Scientist: The target is the ribosomal-protein-S18p-alanine acetyltransferase from Moraxella.

Target sequence: MVKKKSAICDRDFELICQKIAELERSVMPDDPWSATAIQEVLSQFGAGLLINIEGEPNADLGSAVIRGYCIYQIIFEDSELHRIGTHPNFRRQGIARQLLDELIYQVRQAHCQQLLLEVRADNTAAIKLYHQVGLEPFGVRKNYYTSGETICDALIMRLVLNNAKD

Starting minibinder sequence: ESRVARRRREMEEKAEEKGIDLSRVEEIVENMSAEEALELLEKLDPDRAEEVEETGDLEAISNALMRAIIFGESEPVREYVEELR

This is the structural model for those sequences.
Amino acid sequence: MVKKKSAICDRDFELICQKIAELERSVMPDDPWSATAIQEVLSQFGAGLLINIEGEPNADLGSAVIRGYCIYQIIFEDSELHRIGTHPNFRRQGIARQLLDELIYQVRQAHCQQLLLEVRADNTAAIKLYHQVGLEPFGVRKNYYTSGETICDALIMRLVLNNAKD
Amino acid sequence: ESRVARRRREMEEKAEEKGIDLSRVEEIVENMSAEEALELLEKLDPDRAEEVEETGDLEAISNALMRAIIFGESEPVREYVEELR
Repeated sequence: MVKKKSAICDRDFELICQKIAELERSVMPDDPWSATAIQEVLSQFGAGLLINIEGEPNADLGSAVIRGYCIYQIIFEDSELHRIGTHPNFRRQGIARQLLDELIYQVRQAHCQQLLLEVRADNTAAIKLYHQVGLEPFGVRKNYYTSGETICDALIMRLVLNNAKD
Repeated sequence: ESRVARRRREMEEKAEEKGIDLSRVEEIVENMSAEEALELLEKLDPDRAEEVEETGDLEAISNALMRAIIFGESEPVREYVEELR
């Protein structure tokens, strides 16, 4: 079940950021975001959070298992996916796809004209997933990723959004 | 630099130019109800208010309101900015 930031009370919000930071160490081991960094990003205007949790919609979030997360931002007609991750024990269950589908719904409801992201050029699984939801290559930042054992380009991908009304 | 980062910097620069605190404006807008935000937006940018009222989406209303306050140049916007100072 996917929840937006606005559906999370302040006490649970801090706890959810801590749970995401713990996941980051498994999902993004070369450059994990801390709980403080996540809270700071989410305090910015237009910042949003989607989480996929195990259990019922009314379940206690303090005990909830987060299966995946997505951090994004909308400013006027522009949107960007900042971060997306899936808990290692829940991979290959379509969780990242569910989060992306919900993100695209959210940015369309906000009347965005495009969705952008940056991804390691060697992350073939993520690039395949992004292509499946309609993102296409838009640009390259040479040697952008320098953490870890290898230097890698950033591929910039873009989805042009249809602003048709219901 | 991403377009979202450039937009953020433009907001910061314009707020400084207008003599208002962007963080305070963000907090004010973030704490508004949909009704409060739409009412203010109708005063500041009535054409945009009519457009976003069709959806009723709070994020779209807040987005439009922030744009009007920071970048708008109409007399109602100038009066509101003066109150913020």

Colleague: All structures and binding effects here come from computed predictions, not laboratory measurements.

Scientist: The first round changes the binder by V4→H + E26→R + M66→L. Is that predicted to be beneficial, detrimental or neutral?

Colleague: Strongly detrimental, in the prediction. Binder V4, in helix 1, nestles among target strand residues Q73, I75, D78, S79 and E80, while binder E26 and M66 lie against the target's F45. The variant has no reliable placement. Histidine may fit poorly in valine's niche, but no single change can be blamed. The starting design remains the current lead.

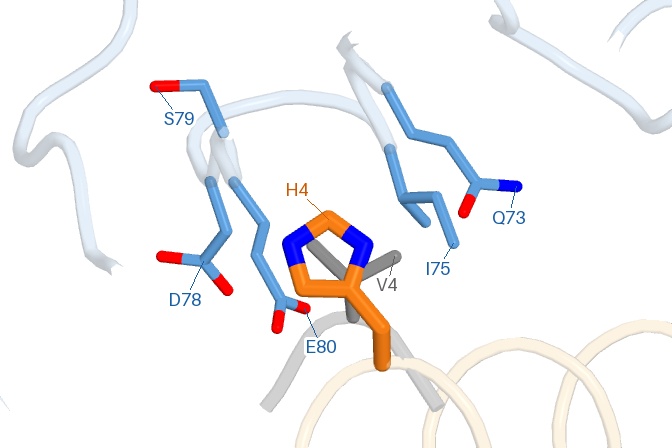
V4→H near target Q73, I75 and E80, with the old side chain gray, the new one orange and target residues blue. The close-ups each come from a single predicted structure, whose polar contacts are dashed; the description keeps to bonds found in a majority of the models.

Scientist: What would you expect from R3→Q + R7→Y, both in helix 1?

Colleague: Expect roughly unchanged binding, so neither is kept. The arginines form salt bridges with the target's acids, R3 with D78 and R7 with E77 and D78. Those disappear, but tyrosine hydrogen-bonds to E77 and adds packing against target F76, which may compensate.

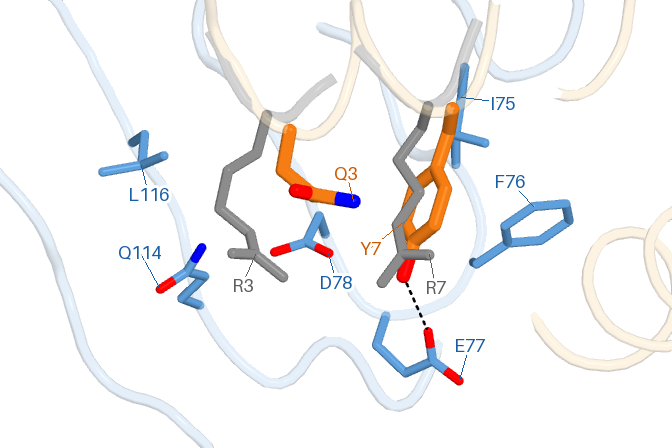
R3→Q + R7→Y near target I75, F76, E77 and D78.

Scientist: With A60→L + N63→L + M66→Y in helix 5, is predicted binding increased, decreased or unchanged?

Colleague: Decreased, and the current lead stays. Binder A60 grazes target Q109 and A110, N63 hydrogen-bonds to the backbone of target F76, and M66 rests on target F45. Leucine cannot make that hydrogen bond, and the added bulk may crowd this face, though the new pose is too uncertain to tell.

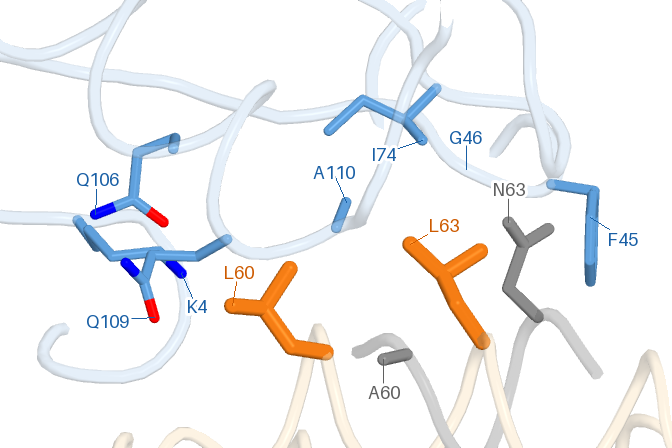
A60→L + N63→L near target F45, Q109 and A110.

Scientist: How would you label R8→K + E54→K + N63→R?

Colleague: Detrimental to predicted binding, so they are dropped. Binder R8 only brushes the target, E54 in helix 4 pairs with target K165, and N63 holds target F76. Reversing a charge or replacing the compact asparagine could matter, but there is no dependable pose to inspect.

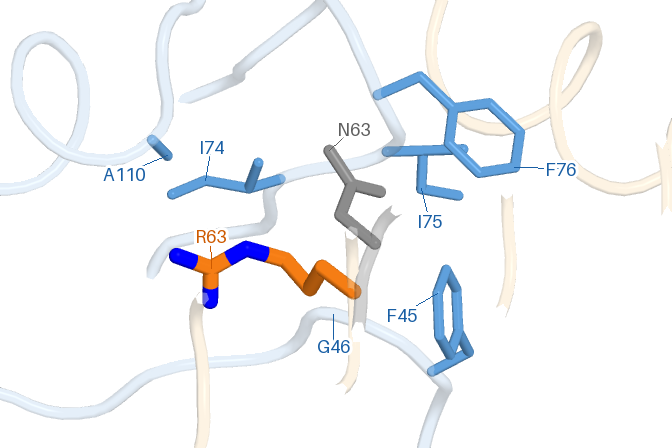
N63→R near target I75, F76 and A110.

Scientist: What should I expect from E26→D + E54→K?

Colleague: Expect about the same binding, and the current lead stands. The shorter aspartate in helix 2 hardly reaches target F45, and position 54 loses its salt bridge to target K165. Binder R8 and A60 gain some packing. That bridge seems dispensable, so E54→K alone probably doesn't explain the previous round.

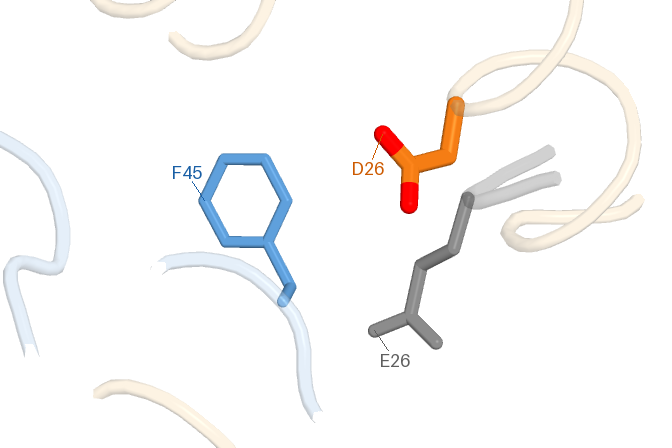
E26→D beside target F45.

Scientist: Classify the effect of R7→K + M66→A.

Colleague: Predicted binding is increased, and this becomes the current lead. Lysine keeps the salt bridges to target E77 and D78 and adds packing on D78, while little alanine still touches target F45. Binder E26 gains a hydrogen bond to the target's G46 backbone, though binder N63 loses its bond to F76. Smaller side chains may let the helices settle closer, but the credit is shared.

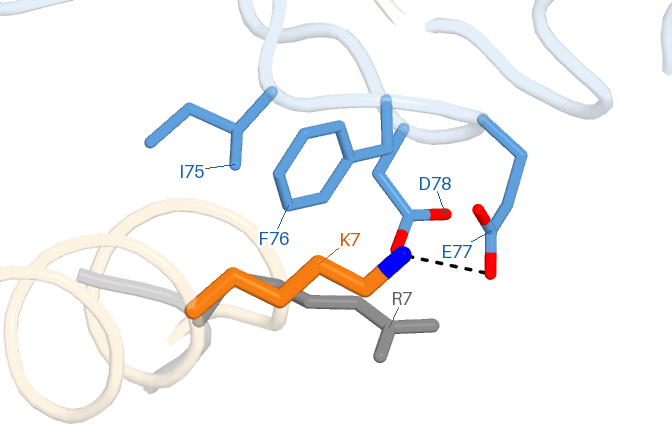
R7→K near target I75, F76, E77 and D78.

Scientist: Which label fits R8→N, in helix 1?

Colleague: Beneficial, according to the model, and it joins the current lead. Arginine lies against target Q44 and I75. Asparagine does too, and also hydrogen-bonds to target Q73. A short amide seems well placed to pair with that glutamine.

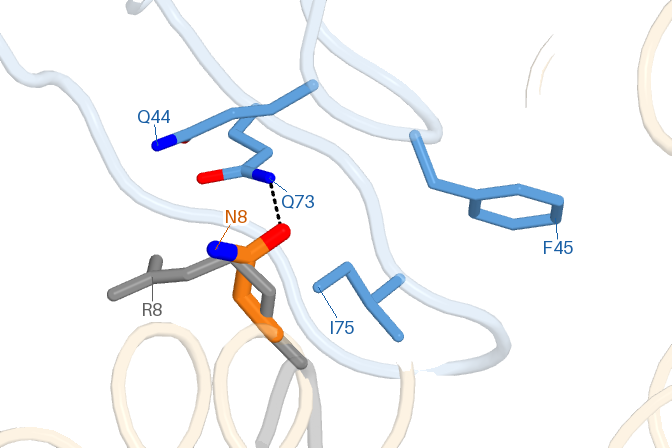
R8→N near target Q44, Q73 and I75.

Scientist: What would you expect if we apply N8→K + R67→Q?

Colleague: Expect much weaker binding, so both are discarded. Lysine trades the hydrogen bond with target Q73 for one with Q44. In helix 5, glutamine still lies on target F76 but lacks arginine's salt bridge to E77. Either loss could contribute.

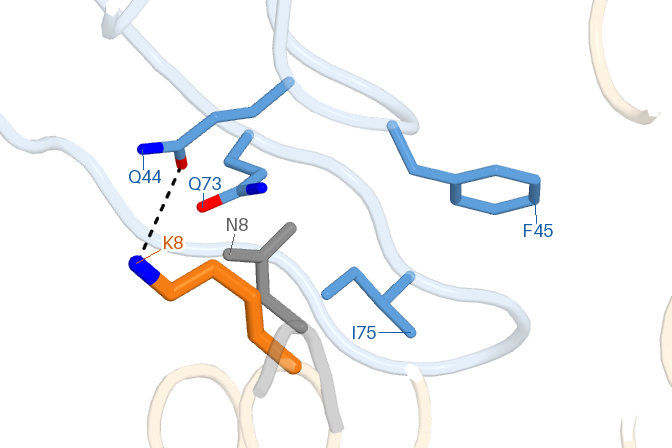
N8→K near target Q44, Q73 and I75.

Scientist: Does E12→Q increase predicted binding, decrease it or leave it unchanged?

Colleague: Essentially unchanged, and it isn't adopted. This helix 1 glutamate only skims target Q44, and glutamine makes no lasting contact. The charge here appears to matter little.

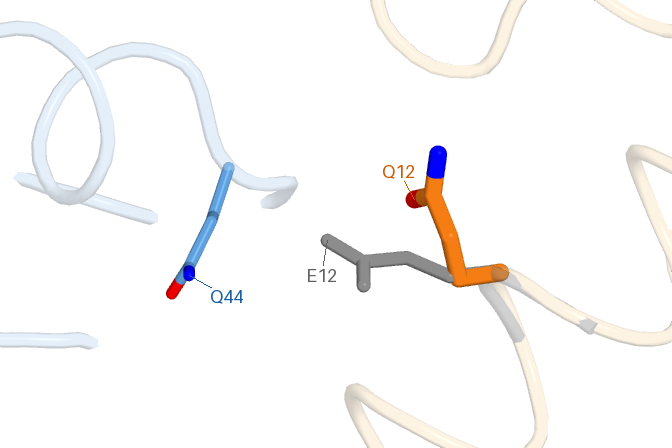
E12→Q beside target Q44.

Scientist: Choose a label for S2→I + E12→W + N63→S.

Colleague: Strongly detrimental, as modelled, and the current lead holds. Binder S2, in the opening loop, hydrogen-bonds to target E80, which isoleucine's side chain cannot do. Tryptophan adds bulk at the rim, and serine shortens the residue lying on target F76. With no trustworthy placement, the cause stays open.

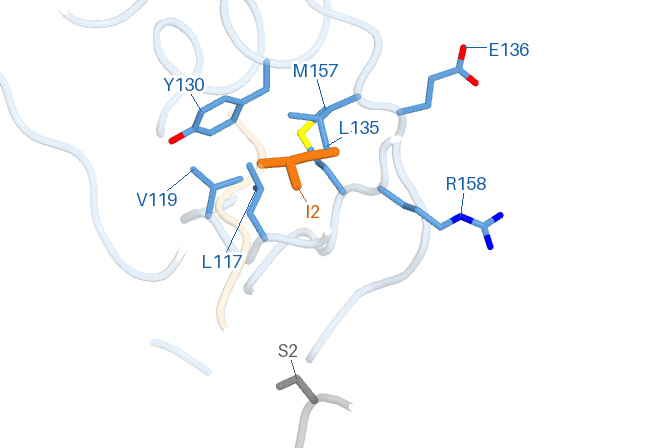
S2→I, with the variant laid onto the earlier design's pose, and target L117, Y130 and M157 drawn.

Scientist: What is your expectation for R3→Q + A5→K + E26→T?

Colleague: Expect far weaker binding, so none is kept. Glutamine leaves target D78 for a hydrogen bond to Q114, and lysine at 5 finds no stable partner. Threonine still touches target F45 but loses the G46 backbone bond. Binder N8 also lets go of target Q73. R3→Q was tolerated alongside R7→Y, so it may not be the main cause.

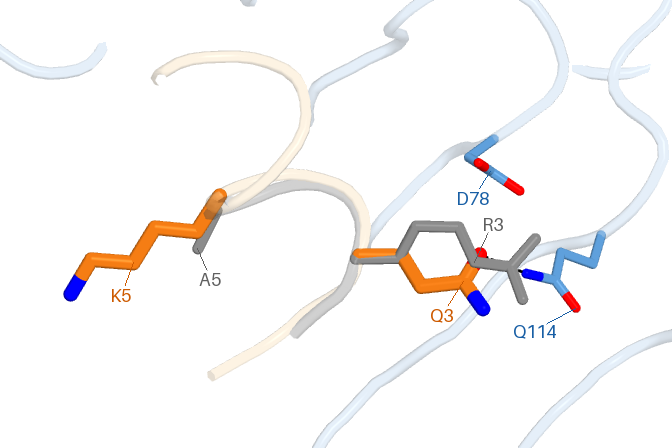
R3→Q + A5→K near target D78 and Q114.

Scientist: How do you classify R3→E + N63→R?

Colleague: Predicted binding is decreased, and the current lead is retained. Glutamate puts a negative charge beside target D78, replacing a salt bridge with likely repulsion. Arginine at 63 gains hydrogen bonds to the backbone of target F76, A110 and H111, yet the pair still loses ground.

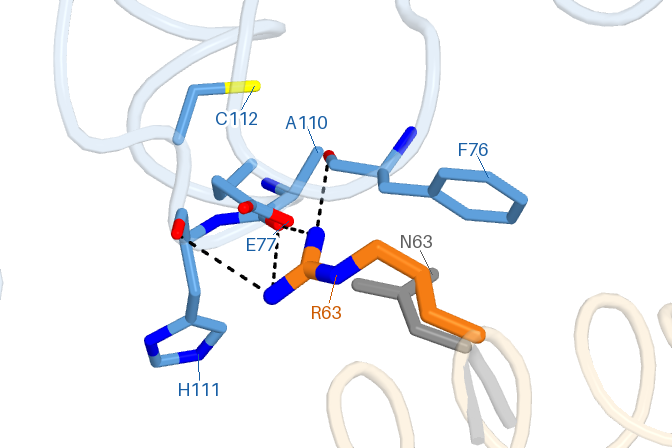
N63→R near target F76, A110 and H111.

Scientist: Is R3→K + M11→Q + F71→M beneficial, detrimental or neutral?

Colleague: Detrimental, by the prediction, so they go no further. Lysine preserves the bridge to target D78, and methionine at 71, in helix 5, touches target F76 more than phenylalanine does. Glutamine at 11 stays on target F45 and F76 but loses I75. A polar amide may suit that oily patch poorly, though it isn't tried alone.

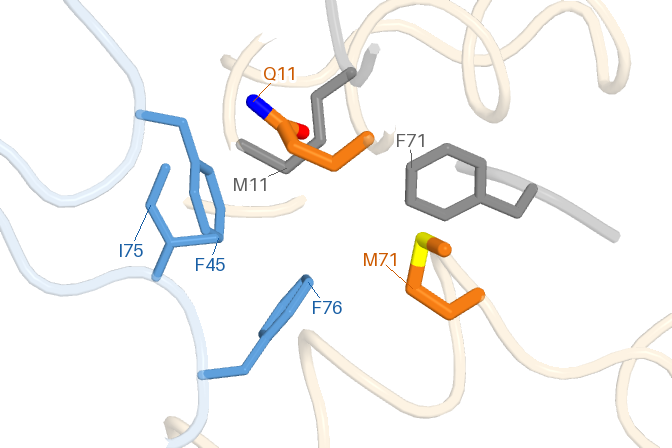
M11→Q + F71→M near target F45, I75 and F76.

Scientist: What would you expect from K7→H?

Colleague: Expect much weaker binding, so lysine stays. Histidine packs against target I75 and hydrogen-bonds to D78, but the salt bridges to E77 and D78 vanish. Lost charge is a plausible cause, though tyrosine was tolerated in an earlier design. Unlike tyrosine, histidine makes no contact with E77 or F76, so reach may matter too.

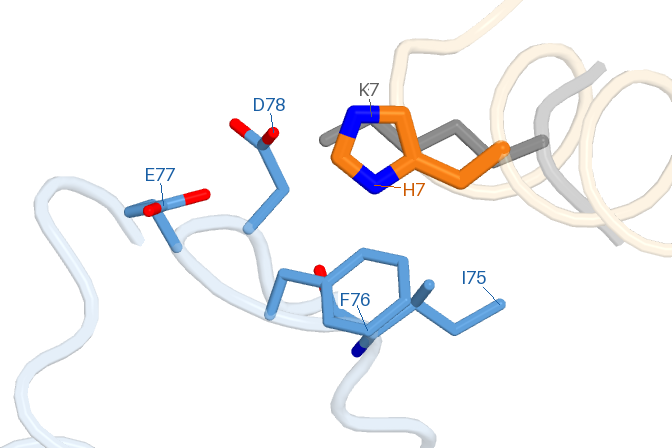
K7→H near target I75, E77 and D78.

Scientist: Classify V4→I + N63→E + A66→T.

Colleague: Predicted binding is greatly decreased, and the current lead is unchanged. Isoleucine enlarges the residue against the target's strands, glutamate brings negative charge to the site on target F76, next to E77, and threonine adds a branch near target F45. The pose is too doubtful to show which matters.

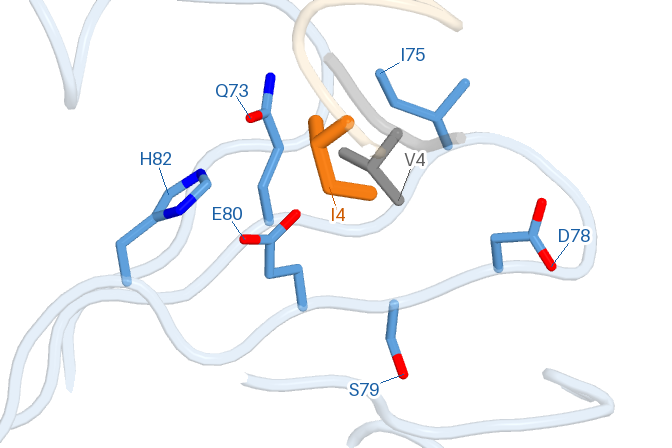
V4→I near target Q73, I75, E80 and H82.

Scientist: And your label for V4→I + F71→Y?

Colleague: Beneficial, in the model, making this the current lead. Isoleucine covers much the same strand surface as valine, gaining target I74 and giving up D78. Tyrosine, like phenylalanine, only grazes target F76. Binder K7 gains a bond to the target's I75 backbone, and binder L22 meets target F45. Fuller packing at 4 may help, though it isn't isolated. The previous round's loss now points toward N63→E or A66→T.

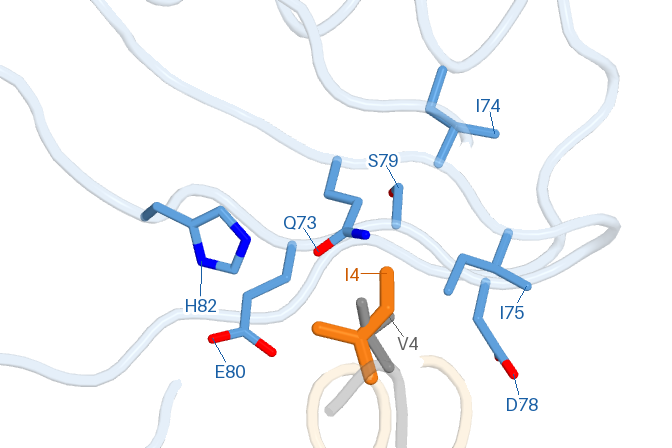
V4→I near target Q73, I74, I75 and E80.

Scientist: What would you expect from M11→V + V29→M + E75→D on the binder?

Colleague: Expect stronger binding, probably, and all three enter the current lead. Valine keeps methionine's hydrophobic contact with target F45 and F76. Positions 29, in helix 2, and 75, in helix 6, have no consistent target contact before or after. Binder T55 and A60 now engage target H111 and Q109, the latter backbone to backbone, while the recent I74 contact and I75 bond fade. The binder may sit slightly differently, but the contacts don't single out a cause.

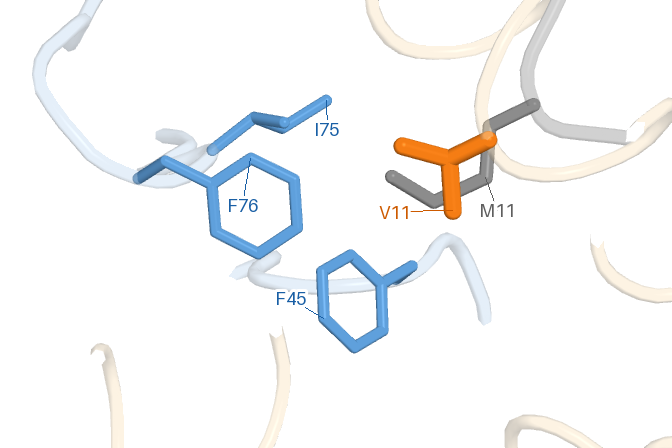
M11→V near target F45, I75 and F76.

Scientist: With E26→Q + R67→K + I70→L, is predicted binding increased, decreased or unchanged?

Colleague: Decreased, so they are left out. Lysine keeps the contacts with target F76 and E77, and leucine, in helix 5, still meets target F45. Glutamine retains the bond to the target's G46 backbone but slips off F45, as does binder A66. Poorer coverage of that ring may explain the drop.

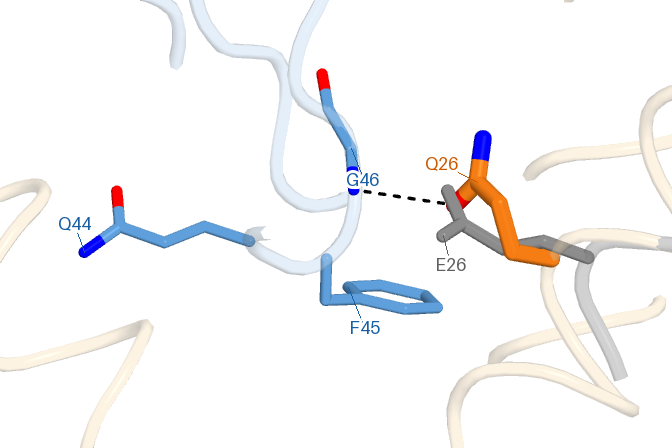
E26→Q near target Q44, F45 and G46.

Scientist: Which design is best overall?

Colleague: The one carrying V4→I + R7→K + R8→N + M11→V + V29→M + M66→A + F71→Y + E75→D. It is predicted to bind far better than the start, with a confidently modelled interface.

Final sequence: ESRIARKNREVEEKAEEKGIDLSRVEEIMENMSAEEALELLEKLDPDRAEEVEETGDLEAISNALARAIIYGESDPVREYVEELR

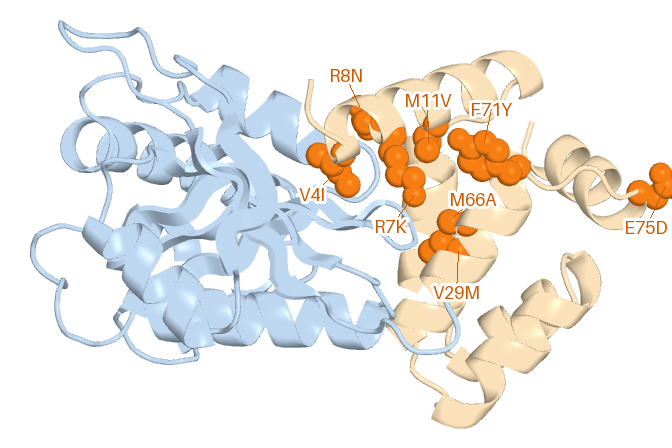
The final complex, with the target pale blue, the binder pale orange and side chains that differ from the start as orange spheres.

Scientist: So what does this target want from a binder?

Colleague: The predictions favor binder helices 1 and 5 enclosing the target's loop phenylalanines, with help from helix 2. Target F45 is covered by binder V11, L22, E26, A66 and I70, and target F76 by binder V11, N63, R67 and Y71. Modest nonpolar side chains appear to suit 11 and 66, and a branched hydrophobic one suits 4, against the target's strands.

They also favor positive side chains at binder 3, 7 and 67, facing target E77 and D78. Asparagine at 8 pairs with target Q73, the best-supported single gain. Binder S2, E26 and N63 supply further hydrogen bonds, and binder residues 55 to 60 meet target Q109 to H111.

The predictions argue against histidine at 7. More tentatively, since these changes come in groups, avoid an acid at 3, a polar residue at 11, extra bulk at 60 or 66, and replacing N63.